Target, a universal stress protein from a Dehalococcoidia bacterium: MYRSILVPLDSTPEAERALPHVRTLQAAVGGQVTLLLVAESAETTLAAVAEMFGASGSVRAAIERENTLEAVGQAYLRNVRDDVGKPGWRLLVAEGNPAEAIAEEAVRGGHDLVVMASHARRGLGRLLFGSVADEVIRRGRVPTLVVPDEDDEEE

Starting binder, a nanobody (VHH): EVQLVESGGGVVQPGGSLRLSCAASGSTFVLLAAAWYRQAPGKQRELVALILHNDNTASADSVKGRFTISRVNAKDTVYLQMNSLRPEDTALYYCYMAVLRGGRSGDYWGQGTLVTVSS

Computed backbone of the complex, before any changes:
């Protein structure tokens, strides 16, 4: 029974296409929903933003404290929850490799279903699903519902 | 890909006001920070004002009390309100945005909008 659903997002509308499916499942079974944002490279850009101020130590320290991946990610996820989710949806932010972070959270958090969109792209003369969904499925630890994107996205 | 387009520049007399706009178009993203820079002829580009994802702001000392950066939530538009303009504010003004998209951060620059302050 799908009582704890993990929904990986990456700040794109493509990933957010999973959300209507999540709402339907939650309505049917009443499970908990956790939104997960994984960001691979935000810390370098956030550090660069902090440097742009050229500001005194106290102003700079306040900016660095407030402009973190956790703060930005939580704000993004709250907006998603407010727009298309329900107040009880839980929000989680992680930094690192998306496939690893999703697979680790699925087990560590006791989630019994992952619902995610898959980015389709062309490579080496064949259609490939996104490496994130592929790796999550290959680990085989948690049932995964994949919402495919039949459109090609050129890289 | 995100594209930034500035507007609102023009010619104004000393003491006047202008409001610059920076509209982002193309792909959706999460804003990490936005800023306005300016570059006068023969001078180095300098930061004018900065706004963070939580709407906290900072500005250069040369424009404090006169320029205000802002944005509207849920829109991809950042503004610079410029009051009490002086001839030394004459410059090409550039919009900058640092964003998160597809789990990766990136930064973007507009092509600039010219502000001329002259009598």
């Amino acid at each position: 029974m799908y009582r704890s659903i993990l929904v990986p997002l990456d700040s794109t509308p493509e990933a957010e296409r999973a959300l209507p499916h999540v709402r339907t499942l939650q309505a049917a079974v009443g499970g908990q929903v956790t939104l997960l944002l994984v960001a691979e490279s935000a810390e370098t850009t956030l550090a660069a933003v902090a440097e742009m101020f050229g500001a005194s130590g106290s102003v700079r320290a306040a900016i660095e404290r407030e402009n973190t991946l956790e703060a930005v990610g939580q704000a993004y996820l709250r907006n998603v929850r407010d727009d298309v989710g329900k107040p009880g949806w839980r929000l989680l932010v992680a930094e690192g490799n998306p496939a690893e972070a999703i697979a680790e959270e699925a087990v560590r958090g006791g989630h019994d279903l992952v619902v995610m969109a898959s980015h389709a792209r062309r490579g080496l003369g064949r259609l490939l699903f996104g490496s994130v969904a592929d790796e999550v499925i290959r680990r085989g630890r948690v049932p995964t519902l994949v919402v495919p994107d039949e459109d090609d996205e050129e890289e | 890909e995100v594209q930034l387009v500035e507007s609102g520049g023009g010619v104004v007399q000393p003491g006047g006001s202008l409001r610059l706009s920076c509209a982002a178009s193309g792909s959706t993203f999460v804003l990490l920070a936005a800023a306005w820079y300016r570059q006068a002829p023969g001078k180095q580009r300098e930061l004018v004002a900065l706004i963070l994802h939580n709407d906290n702001t900072a500005s250069a000392d040369s424009v404090k009390g006169r320029f205000t950066i802002s944005r509207v939530n849920a829109k991809d538009t950042v503004y610079l309100q410029m009051n009490s303009l002086r001839p030394e504010d004459t410059a090409l003004y550039y919009c900058y945005m640092a964003v998160l998209r597809g789990g990766r951060s990136g930064d973007y620059w507009g092509q600039g909008t010219l502000v001329t302050v002259s009598s």

The target site combines a largely hydrophobic helical surface, including Leu46, Val49, Phe53 and Val72, with polar loops bearing Asp10, Ser11 and Glu40. The binder's CDR1, CDR2 and framework cover the helices, while CDR3 reaches the loops. Numbering is sequential along each chain and follows no antibody scheme. All structures and outcomes here are computed, with nothing measured at the bench.

Each candidate mutates the template, the best binder so far.

## Candidate 1

Leu32 to Ile alters a contact with target Thr45, Leu46 and Val72, while Gly102 to His and Gly103 to Phe replace glycines whose backbones hydrogen-bond to target Asp10. The modelled interface deteriorates, and no reliable pose emerges. Bulky rings may crowd the close backbone pairing, although the mutations cannot be separated.

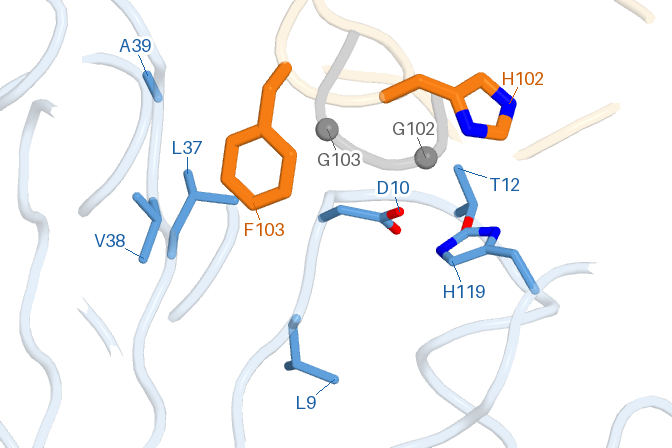
Gly103 to Phe and Gly102 to His near target Asp10, Thr12 and Ala39, with old side chains gray, new ones orange and target residues blue. In every panel, a dashed line is a polar contact in that particular model; the text goes by what most predictions agree on, which may be fewer bonds.

## Candidate 2

The mutations are Leu50 to Ile, Leu52 to Val and Arg104 to His. Both leucines touch target Phe53, and the arginine pairs with target Glu40. A large deterioration follows, leaving the modelled placement uncertain. Losing the salt bridge could contribute, as could β-branching in CDR2.

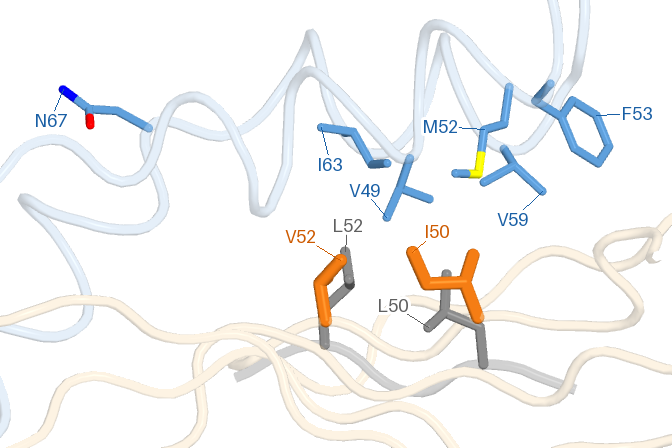
Leu50 to Ile and Leu52 to Val near target Phe53 and Ile63.

## Candidate 3

Leu50 to Trp and Leu52 to Tyr enlarge the same leucines, and Tyr96 to Phe alters a contact with target Met52. The modelled interface deteriorates sharply, with no dependable pose. The larger CDR2 rings may not fit against the helices.

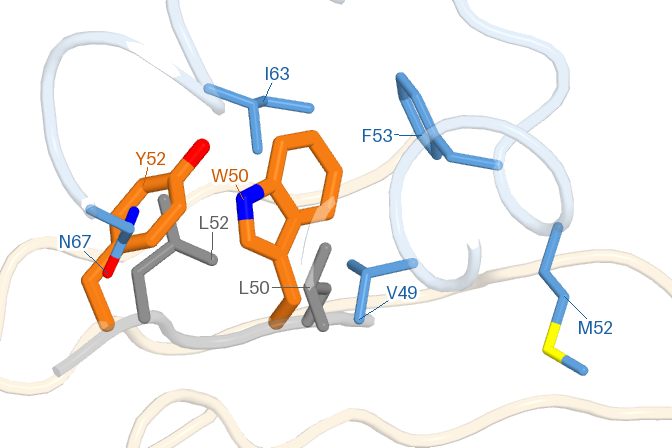
Leu52 to Tyr and Leu50 to Trp near target Met52, Phe53 and Ile63.

## Candidate 4

Asp107 to Glu lengthens a CDR3 residue that has no consistent target contact. The modelled interface improves, and this candidate becomes the template. Glu107 rests against target Thr45, probably reached through its extra methylene, although binder Asn54 loses its hydrogen bond to target Glu66.

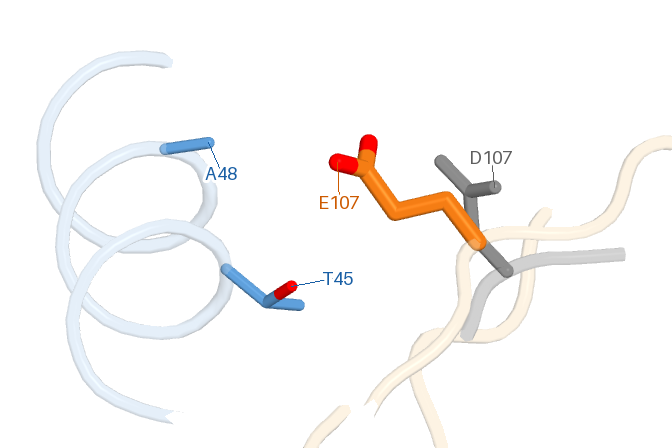
Asp107 to Glu near target Thr45 and Ala48.

## Candidate 5

Asn56 to Arg, Gly102 to Ala and Ser105 to Val replace residues that hydrogen-bond to the target: the first to Glu66, the second to Asp10 and Ser11, the third to Ser41 and Thr45. Together they make the modelled interface deteriorate.

Arg56 forms a salt bridge with target Glu66, and Ala102 keeps the backbone bonds. Val105 retains packing but lacks serine's hydrogen bonds, and contacts elsewhere with target Leu46, Val49 and Ile63 disappear. These losses may outweigh the new charge pair.

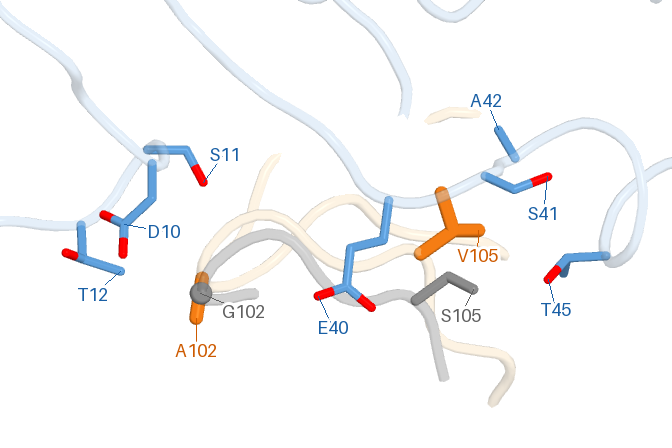
Ser105 to Val and Gly102 to Ala near target Asp10, Ser41 and Thr45.

## Candidate 6

His53 to Val and Asn56 to Val replace the hydrogen-bond partners of target Asn67 and Glu66, while Gly102 to Trp adds bulk beside target Asp10. The modelled interface deteriorates greatly, and the pose is unresolved. Valine's inability to make side-chain hydrogen bonds and crowding in CDR3 are both plausible causes.

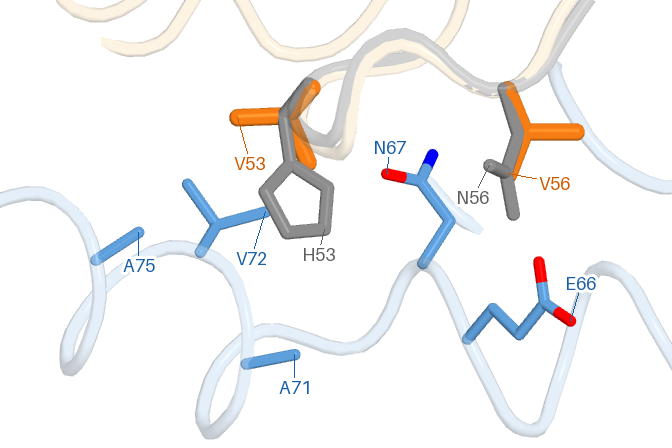
His53 to Val and Asn56 to Val, overlaid on the template's pose, near target Glu66 and Asn67.

## Candidate 7

Gly102 to Ala is made alone, where the binder backbone meets target Asp10 and Ser11. The modelled interface deteriorates severely, with no trustworthy placement. Glycine's compactness or flexibility probably suits this loop. However, alanine keeps the backbone bonds in candidate 5, and the contacts do not explain the difference.

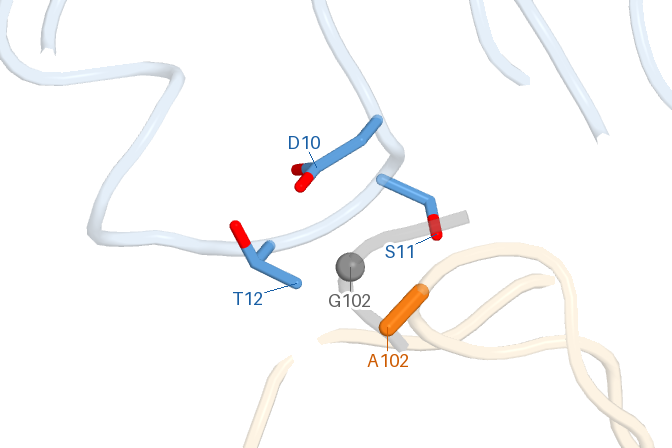
Gly102 to Ala near target Asp10, Ser11 and Thr12.

## Candidate 8

This candidate combines Leu32 to Tyr, Ala33 to Leu and Ala98 to Leu. In the template, Leu32 touches target Leu46 and Val72, Ala33 meets target Val49, and Ala98 grazes target Thr45 and Val49. The modelled interface improves greatly, and all three mutations join Glu107 in the template.

Tyr32 lies against target Ala42, Asn67, Leu69 and Val72, with a backbone hydrogen bond to Asn67. Leu98 covers target Thr45 and Leu46, while Leu33 makes only glancing contacts. Fuller packing probably outweighs several losses, including binder Tyr96's contact with target Met52, but this comparison credits no single mutation.

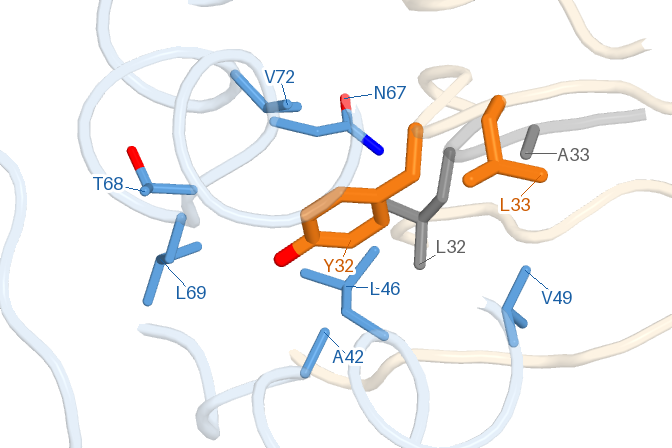
Leu32 to Tyr and Ala33 to Leu near target Ala42, Val49, Asn67 and Leu69.

## Candidate 9

Tyr32 to Asn removes the new ring, Leu52 to Trp enlarges a residue now touching target Ala62 and Asn67, and Arg101 to Asn shortens one skimming target residues 10–12. The modelled interface deteriorates markedly. The binder moves to another surface, with Asn32 against target Ile137 and Val146 and Trp52 around target Tyr2 and Pro143, suggesting that the original fit is disrupted.

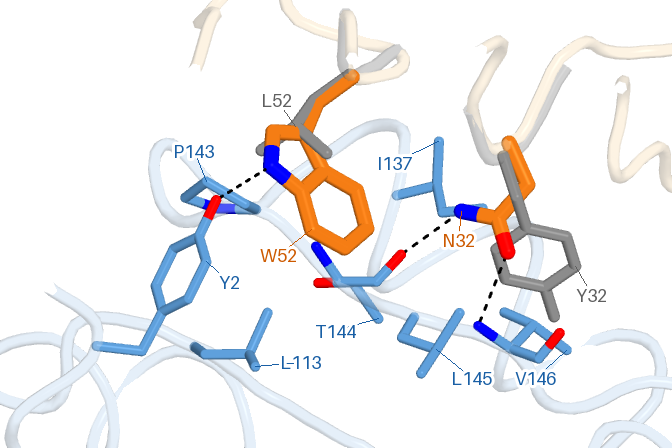
Tyr32 to Asn and Leu52 to Trp, with the template overlaid on the candidate's pose, near target Tyr2, Ile137 and Val146.

## Candidate 10

CDR3 receives Tyr96 to Thr, Leu100 to Phe and Gly102 to Arg. Tyr96 brushes target Thr45 and Val49, while the other two engage target Ser11. The deterioration of the modelled interface is large, and no clear pose remains. Added bulk may obstruct pairing with the target loop.

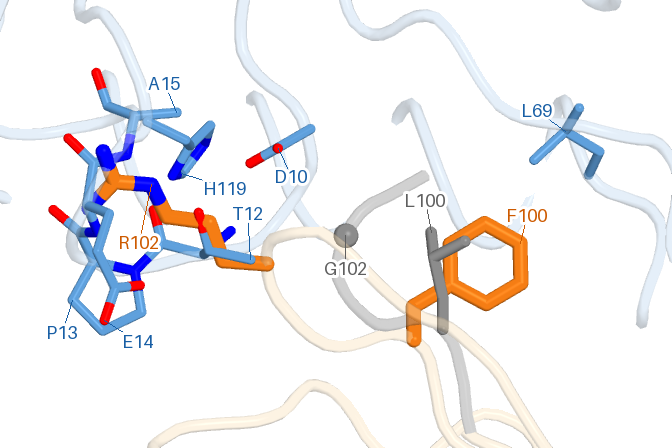
Gly102 to Arg and Leu100 to Phe, overlaid on the template's pose, near target Asp10, Thr12 and Pro13.

## Candidate 11

Arg104 to Gln neutralizes the salt-bridge partner of target Glu40. On this change alone, the modelled interface deteriorates steeply and the binder cannot be placed reliably. Glutamine remains polar, so arginine's charge, and perhaps its reach, appears important.

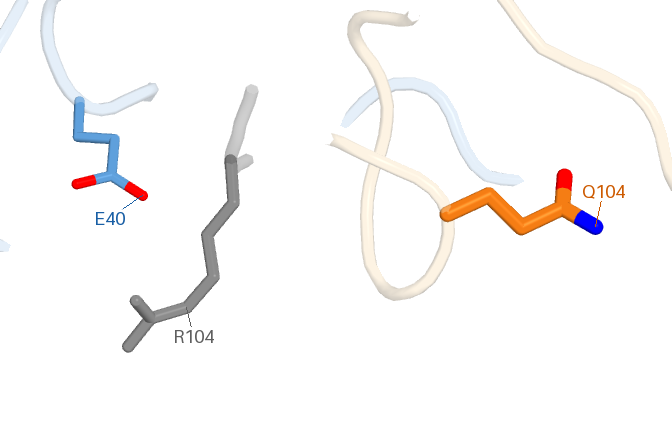
Arg104 to Gln, overlaid on the template's pose, near target Glu40.

## Candidate 12

Tyr32 to Gln replaces the ring lying among target Ala42, Asn67, Leu69 and Val72. The modelled interface deteriorates substantially. Gln32 preserves the backbone bond to target Asn67 but packs only against Val72, suggesting that tyrosine's value lies in its broad contact surface.

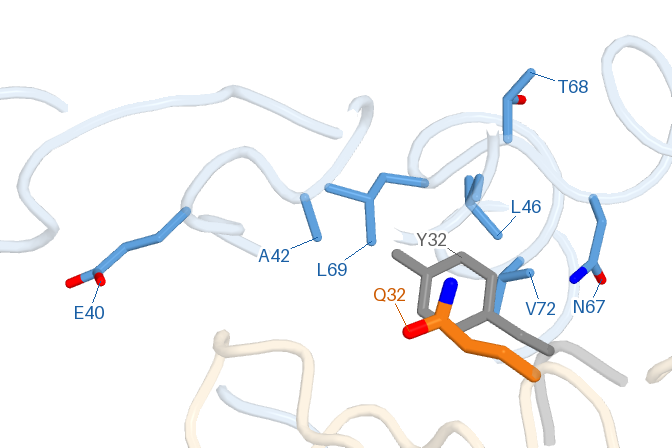
Tyr32 to Gln near target Ala42, Asn67, Leu69 and Val72.

## Candidate 13

Tyr32 to Leu restores the starting residue at that same patch. The result is a strong deterioration, without a settled pose in the model. Leucine sits at the interface in earlier templates carrying Ala33 and Ala98, so the leucines now at those positions may depend on Tyr32.

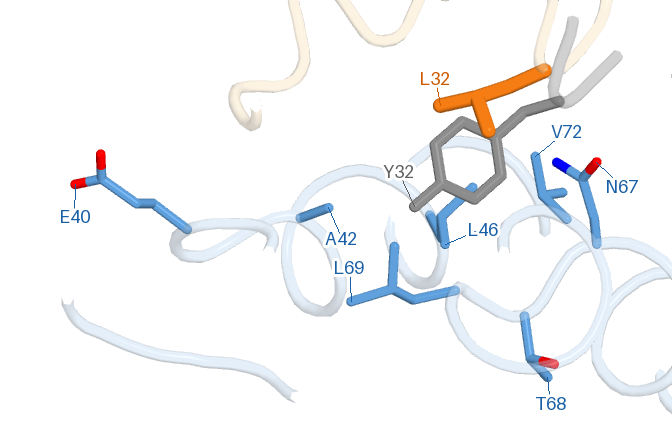
Tyr32 to Leu near target Leu46, Leu69 and Val72.

## Candidate 14

Tyr32 to Phe removes the ring's hydroxyl, Leu33 to Ala trims a light helix contact, and Glu107 to Asp shortens a partner of target Thr45. The modelled interface deteriorates heavily. Phe32 touches target Thr45, Leu69 and Val72 but loses Ala42 and Asn67, Ala33 only grazes target Val49, and Asp107 disengages. With several losses together, the hydroxyl's role stays unclear.

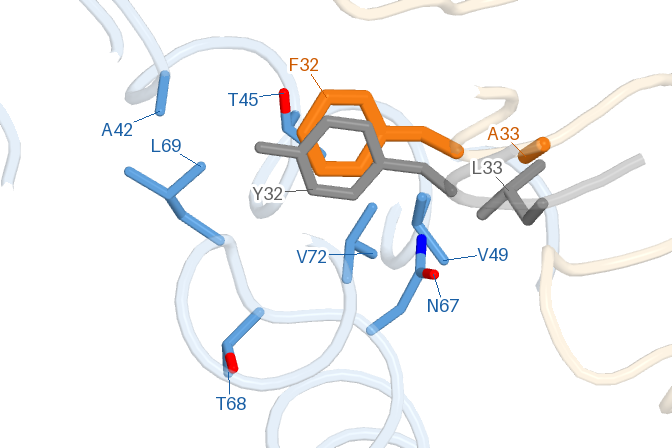
Tyr32 to Phe and Leu33 to Ala near target Thr45, Val49 and Leu69.

## Candidate 15

Leu50 to Ala truncates a residue now touching target Ile63. The modelled interface is essentially unchanged, and the template is kept. Ala50 meets target Phe53, while binder Leu33 and Leu47 gain packing against target Val49, so small adjustments may compensate for the lost volume.

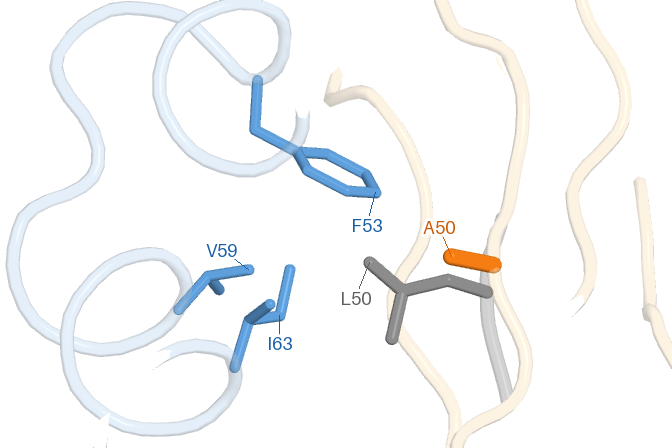
Leu50 to Ala near target Phe53, Val59 and Ile63.

## Candidate 16

Tyr32 to Asn and Leu98 to Ala shrink side chains on target Leu69 and Leu46, respectively, while Thr57 to Ala changes one with no stable contact. The modelled interface deteriorates sharply. The binder shifts and gains contacts with target Phe53, Asn32 merely brushes target Ala75, and neither new alanine engages. Lost central packing is the likely cause.

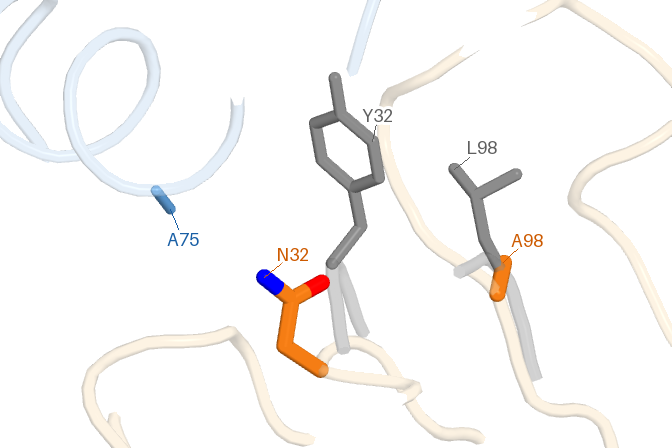
Tyr32 to Asn and Leu98 to Ala, with the template overlaid on the candidate's pose, shown with target Ala75.

## Candidate 17

The mutations are Leu33 to Ile, Asp55 to Gly and Asn56 to Arg. Leu33 skims the helices, Asp55 lacks a regular partner, and Asn56 hydrogen-bonds to target Glu66. The modelled interface holds about level, so the template stays. Ile33 fits against target Leu46 and Val49, and Arg56 forms a salt bridge with target Glu66. Binder Leu50 loses target Ile63, possibly offsetting these gains.

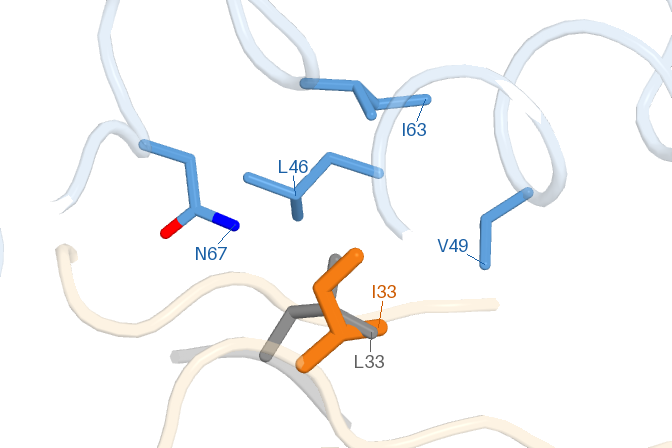
Leu33 to Ile near target Leu46, Val49, Ile63 and Asn67.

## Candidate 18

Leu31 to Gln, Tyr96 to Phe and Arg101 to Thr alter marginal contacts near target Val72, Thr45 and Ser11, respectively. The modelled interface deteriorates. Gln31 and Thr101 remain marginal, Phe96 has no lasting contact, and binder Glu107 even gains a hydrogen bond to target Thr45. The contacts do not account for the decline.

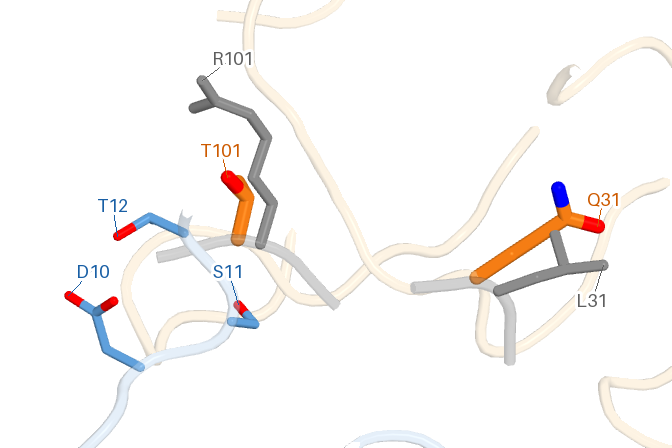
Arg101 to Thr and Leu31 to Gln, shown with target Asp10, Ser11 and Thr12.

## Final design

The best design is candidate 8, which carries Leu32 to Tyr, Ala33 to Leu, Ala98 to Leu and Asp107 to Glu. Its interface is confidently predicted and greatly improved over the start.

Final binder: EVQLVESGGGVVQPGGSLRLSCAASGSTFVLYLAAWYRQAPGKQRELVALILHNDNTASADSVKGRFTISRVNAKDTVYLQMNSLRPEDTALYYCYMLVLRGGRSGEYWGQGTLVTVSS

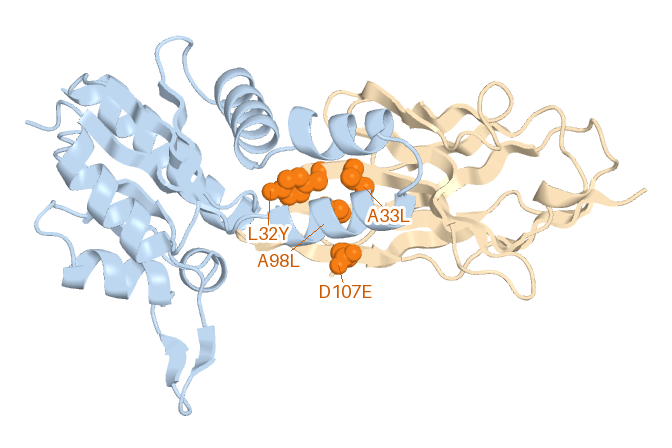
The final complex, with the target pale blue, the binder pale orange and side chains that differ from the start as orange spheres.

## What the predictions favor

Against the helices, the predictions favor binder Tyr32, spanning target Ala42, Asn67, Leu69 and Val72, in combination with Leu98 on target Thr45 and Leu46 and with leucine or isoleucine at position 33. Glutamate at 107 reaches target Thr45 where aspartate does not.

At the loops, they favor glycines at binder positions 102 and 103 for backbone pairing with target Asp10, and Arg104 opposite target Glu40. In CDR2, the best models keep His53 beside target Asn67 and asparagine or arginine at 56 for target Glu66, while position 50 tolerates alanine.

The changes most clearly disfavored are replacing Tyr32 with a smaller residue, adding a side chain at 102 and neutralizing 104. Large aromatics at 50 and 52, and valine in place of hydrogen-bonding residues at 53, 56 or 105, also look worth avoiding, though that evidence comes only from combined mutations.